Mutations in a minibinder against an orphan protein from Pseudomonadota

The target was an orphan protein from Pseudomonadota.

Target sequence: MDEFEKKKKEHLNPVLFEAGAGLLDSQSFEYQIAYLLYLFAKLGVEGLTLTKTTAILDDNEKKTAGQLIGLLKKHIDVDSAAEQKLAKALKARNKLVHRFLIDNIERFVDAHERTLLVKEIRELRGQIRASIKSLDPLIILLSKYVENEPVDIYLKEAKGAFMLSFEA

Starting binder sequence: SLLEKFSGSASGILKGYVEALKIMVKNMPEKQAKRVKKIIKKLEKLAEKAEKPLSPRERFNIIRYVVLEIFDELDEIFDELS

Predicted starting complex, target first:
Amino acid sequence: MDEFEKKKKEHLNPVLFEAGAGLLDSQSFEYQIAYLLYLFAKLGVEGLTLTKTTAILDDNEKKTAGQLIGLLKKHIDVDSAAEQKLAKALKARNKLVHRFLIDNIERFVDAHERTLLVKEIRELRGQIRASIKSLDPLIILLSKYVENEPVDIYLKEAKGAFMLSFEA
Amino acid sequence: SLLEKFSGSASGILKGYVEALKIMVKNMPEKQAKRVKKIIKKLEKLAEKAEKPLSPRERFNIIRYVVLEIFDELDEIFDELS
């Protein structure tokens, strides 16, 4: 008896765990970009306002992940390496969020396929997390400038730090 | 959008993740189970905090802590089990 319930839990929970983590990674990726736009607005980037960026953060102005990246590229010079990493993370996020589980539902009945699904989800998560980890030092730096440092630490330096966050 | 869903149910998402971990921990060796149980308590506290309206900074700090701290430790634990 417990063999059936144990087998059922063993087969489903690892895939569901990774999918849930991937959802949260995806949301973190999107929110991080929105938060970055907010920090640039507080630092005085031309064309970005606190009203607009706060509305995005509060989800009062709806933006897709692609629209958020587009808005970033419109106001900040994003080099090729940074653009490629953001695009890779966006593709991985879209795959995980929109269709991954539904497109693979038939594989859940096979233990080997479930093991492969976990690896595939972790690979997609890795692509999203690489972007998050690359931007995290910039977010920390900008947060300090906004909160506790003289505002004359700047726009030019902050934009330069963003470019360097993605250099290989 | 995911931003819309996250802002309306951040606590719910964290609570759902807690429930998944509680199921999985029952089948873990004692060493890993102890670490996961500590993570569950941390997530429960964050879910409770997320029931209140959060400033953009508070939301970012919670998300960042989960993704960069908690998930890194969980990945280590699950790598030990594989």

All structures here were predicted, and every outcome was computed at the modelled interface rather than measured.

1. The first variant carried the binder mutation I63Q, in helix 3, and it far outperformed the starting design in silico. Isoleucine had rested against the target's S28 and Y31, while glutamine kept S28. A polar amide may suit a spot beside hydroxyl groups, although no new hydrogen bond appeared. Elsewhere, binder A20 reached target F17, and salt bridges to target R122 and R125 dropped out, so the contacts did not readily explain so large a gain. This variant became the reference, the best design so far and the base for further mutations.

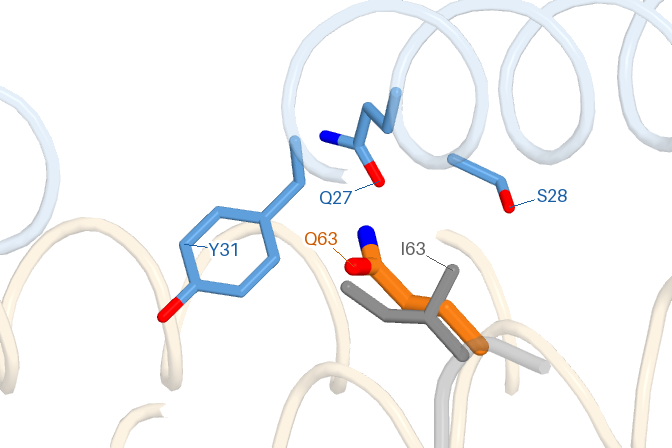
I63Q beside target Q27, S28 and Y31, with the old side chain in gray, the new one in orange and target residues in blue. Only one of the repeated predictions is pictured each time, with dashes for its possible hydrogen bonds; the text goes by what most predictions agree on, which may be fewer bonds.

2. Next came A20V, in helix 1, which performed on a par with the reference. Alanine had touched target F17, and the larger valine leaned on the neighbouring L16 instead. That looked like an even trade of one hydrophobic contact for another, and the reference stayed as it was.

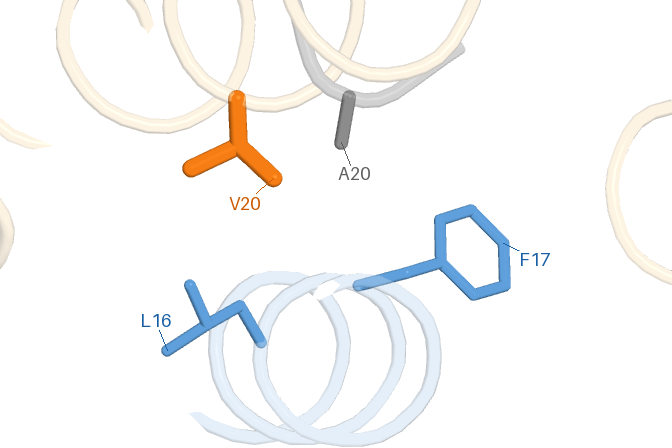
A20V with target L16 and F17.

3. Pairing A10L with A20V, both in helix 1, gave a variant that outperformed the reference by a wide margin in silico. V20 now lay against both L16 and F17 of the target, whereas position 10 merely went from grazing target Q27 to grazing target L24. The binder's N-terminal loop also gained contacts: its L2 met target I105, its F6 met target L23, and the backbone of its G8 hydrogen-bonded to target Q27. Since A20V alone had made no difference, the gain needed A10L, by itself or together with the valine, perhaps because leucine helped seat that loop. Both mutations were carried forward.

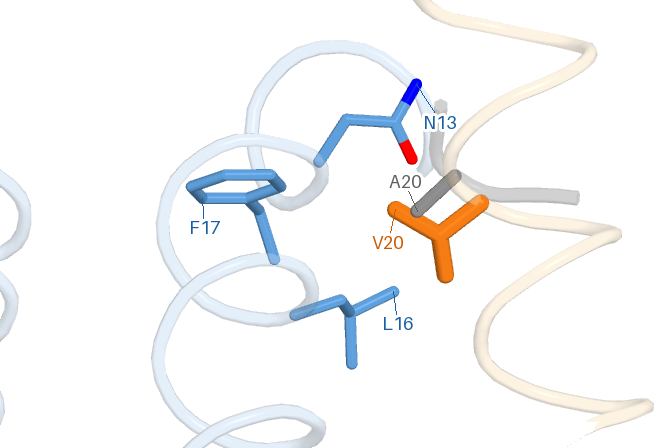
A20V with target N13, L16 and F17.

4. With L68E, in helix 3, the design heavily underperformed the new reference. Leucine had fitted against the target's I132, K133 and D136. Glutamate still touched K133, but it gave up the hydrophobic I132 and put a negative charge near D136. Lost packing and repulsion between like charges were the likely costs, and leucine stayed.

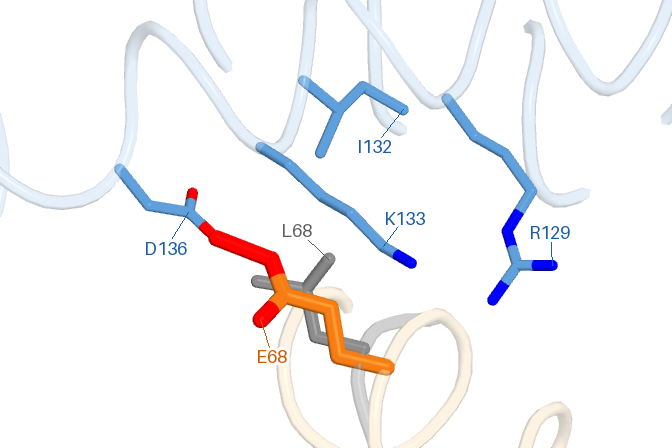
L68E among target R129, I132, K133 and D136.

5. At the same position, L68F also underperformed by a large margin. Phenylalanine touched target I132, K133 and D136 just as leucine had, so its immediate partners offered no explanation. Other contacts slipped, however: binder V67 left target D25, binder F60 left target Y31, and binder L2 left target I105. The bulky, rigid ring may have shifted how the helix sat. Hydrophobicity alone was evidently not enough here.

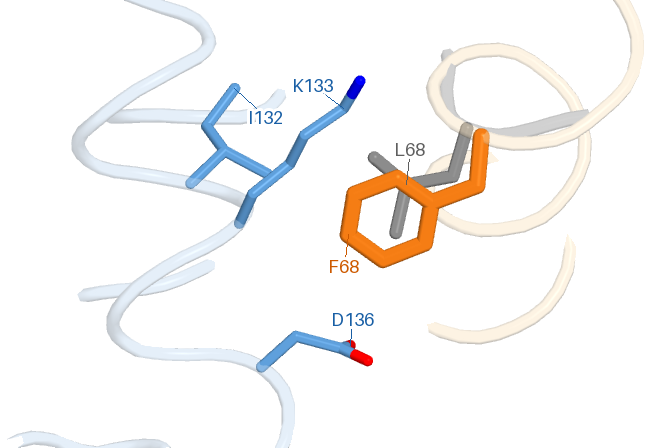
L68F with target I132, K133 and D136.

6. In the N-terminal loop, L2A left the design level with the reference in silico. Leucine had nestled among target L16, A19, F100, L101 and I105, while alanine only brushed L16 and E106. The contacts did not explain why losing so much packing mattered so little; possibly this end of the chain was only loosely anchored. The mutation was not kept.

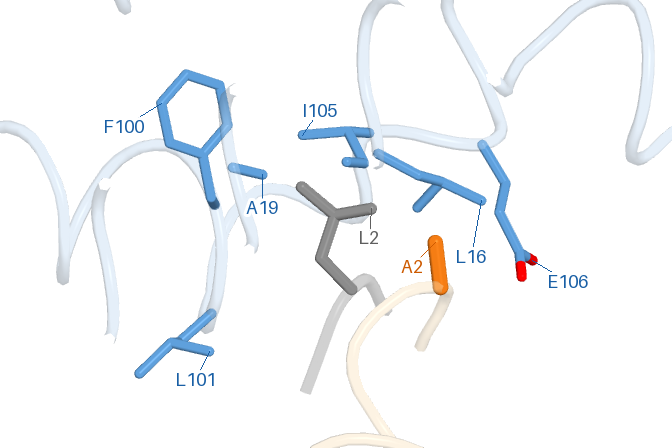
L2A with target L16, A19, F100, L101, I105 and E106.

7. A variant combining R57I and F60D, early in helix 3, fell far short of the reference. Isoleucine at 57 touched target Y35 and E147 but could not replace arginine's salt bridge to E147. Phenylalanine at 60 had sat among target Y31, Y35 and I139, and aspartate kept only Y35. Breaking a charge pair and placing a carboxylate on a largely nonpolar patch were both plausible costs, but their shares could not be separated. Neither mutation went forward.

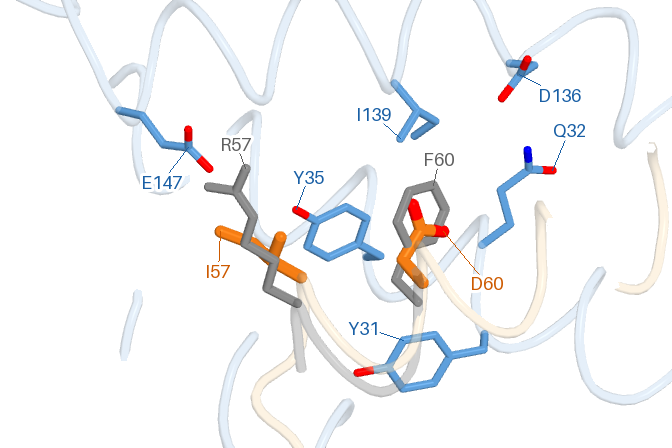
R57I and F60D with target Y31, Q32, Y35, D136, I139 and E147.

8. Together, L3V in the loop and L68Q in helix 3 underperformed the reference in silico. Valine held on to target L101 but lost I102. Glutamine stayed against target K133 and formed a hydrogen bond to D136, while letting go of I132. The new bond apparently did not make up for the thinner hydrophobic packing, though either mutation could have been responsible. Both were set aside.

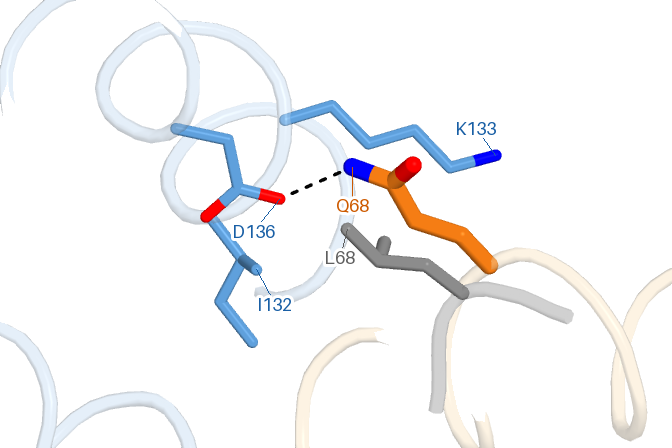
L68Q with target I132, K133 and D136.

9. Back in helix 1, Y17I outperformed the reference in silico. Tyrosine had covered target F17, G20 and A21, and isoleucine kept F17 and G20. Around it the contacts rearranged: binder V20 gained target N13, binder M24 moved from target F17 to P14, and binder L2 reached target F108, while binder F6 and I13 lost target L23 and Q27, respectively. A more compact hydrophobic side chain may have let the helix settle better over the shallow surface at the target's glycine. This variant became the reference.

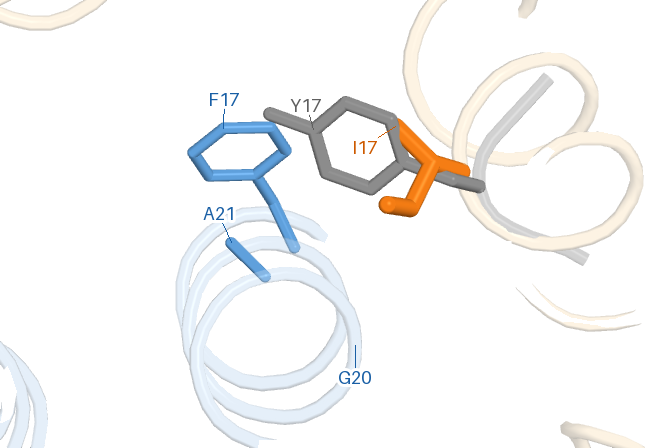
Y17I with target F17, G20 and A21.

10. The helix 2 mutation L46M made no appreciable difference against that reference. Neither leucine nor methionine had a lasting contact with the target, so a similar result was reasonable for a conservative swap outside the binding face. Leucine was retained.

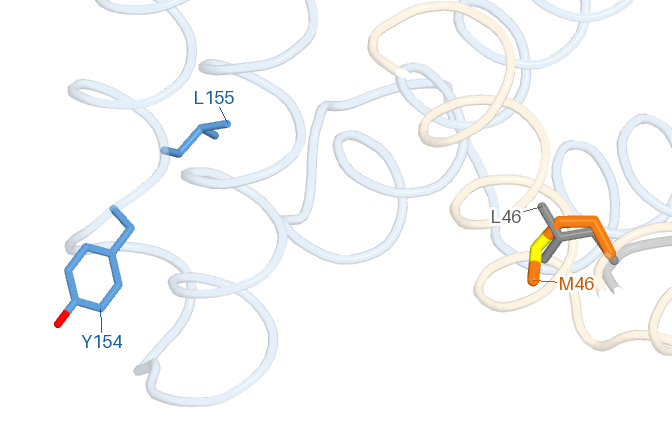
L46M, shown with target Y154 and L155.

11. In helix 3, F60H roughly matched the reference. Histidine lay against target Y35 and I139, the same partners phenylalanine had. This suggested that a flat ring could serve here even when smaller and more polar, but it brought no advantage and was not adopted.

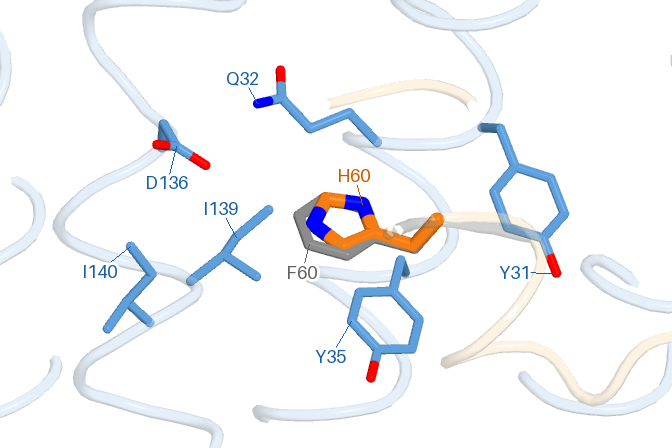
F60H with target Y31, Q32, Y35, D136, I139 and I140.

12. The variant with L68K and D79P, both in helix 3, came out about even with the reference in silico. Lysine gave up leucine's packing with target I132 and K133, but stayed against D136 and formed a salt bridge to it. Proline, near the binder's C-terminus, lost aspartate's salt bridge to target R122 and found no regular partner. The charge pair at 68 may have compensated for lost packing, which would fit the poor showing of the oppositely charged glutamate, although lysine was never tested alone. The reference was unchanged.

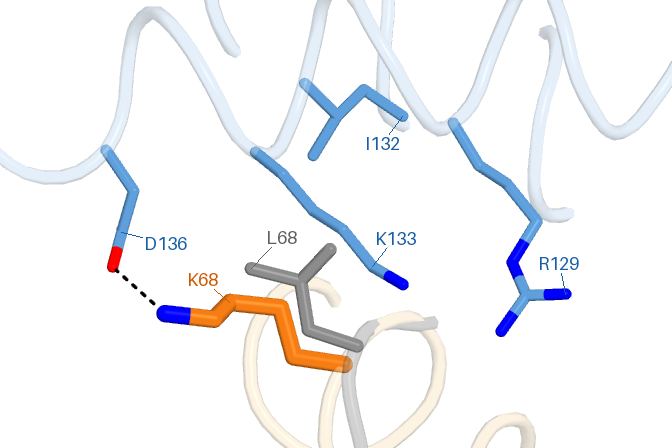
L68K with target R129, I132, K133 and D136.

13. In the loop before helix 1, G8Q neither outperformed nor underperformed the reference to any clear degree. Glycine had hydrogen-bonded to target Q27 through its backbone, and glutamine did the same. Because the main chain supplied the bond, the added side chain probably had little to contribute. Glycine remained.

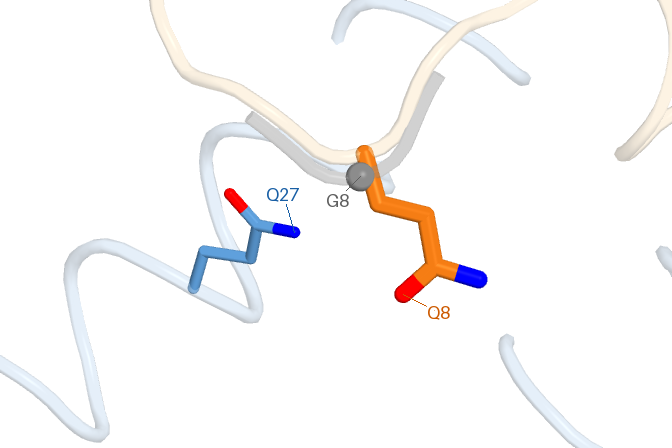
G8Q with target Q27.

14. R59I, in helix 3, performed much like the reference. Arginine and isoleucine both rested on target Y31, and binder I13 picked up a contact with target Q27. A stretch of hydrocarbon against the tyrosine ring seemed sufficient, with or without a positive charge. The mutation was not carried forward.

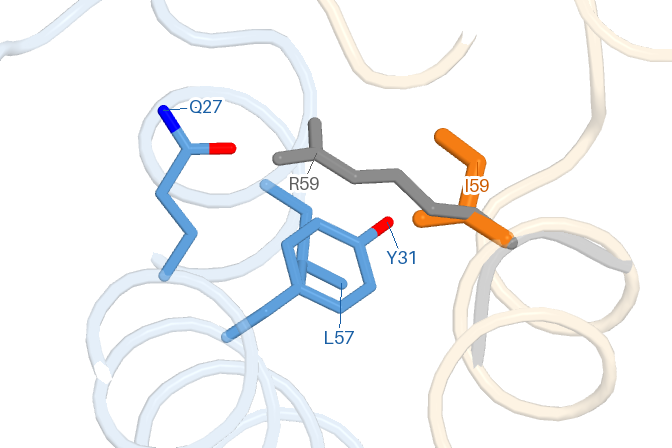
R59I with target Q27, Y31 and L57.

15. Further along helix 3, D72P was also comparable to the reference in silico. Aspartate had formed a salt bridge with target R129, which proline hardly reached. Binder V67 lost its packing and backbone hydrogen bond with that arginine, and binder F71 lost target F17. Given these losses and proline's tendency to disrupt helices, the contacts did not account for the even result. Aspartate stayed.

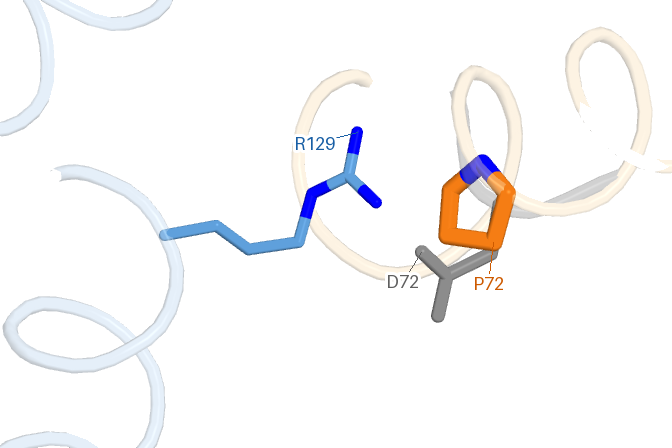
D72P with target R129.

The best design overall was therefore variant 9, which carried A10L, Y17I, A20V and I63Q. It far outperformed the starting design in silico, and its interface was predicted with confidence.

Final binder sequence: SLLEKFSGSLSGILKGIVEVLKIMVKNMPEKQAKRVKKIIKKLEKLAEKAEKPLSPRERFNIQRYVVLEIFDELDEIFDELS

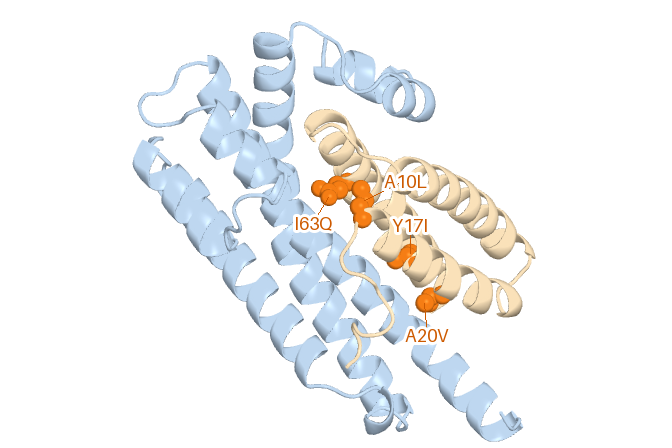
The whole final complex, with the target in pale blue, the binder in pale orange and the side chains that differ from the start as orange spheres.

So what did this target want from a binder? The predictions favored two helices laid against its helical surface. Target F17 was a hydrophobic hub, surrounded by binder I17, V20 and L21 from helix 1 and F71, L74 and F78 from helix 3. Isoleucine was preferred to tyrosine at binder position 17, and leucine at 10 was favored in company with valine at 20. Along helix 3, the predictions favored polar glutamine at 63, beside target S28 and Y31, and leucine at 68, against target I132, K133 and D136. Either phenylalanine or histidine served at 60, against target Y35 and I139.

Complementary charges lined this modelled interface, with binder R57 and R64 pairing with target E147 and D136, and binder D72, D75 and D79 facing target R122 and R129. Not every pair appeared essential, since variants lacking D72 or D79 held level, as did those changed at binder positions 2, 8, 46 and 59. The things to avoid, according to the predictions, were a negative charge or a bulky ring at 68, glutamine there combined with valine at 3, and aspartate at 60 combined with the loss of arginine at 57.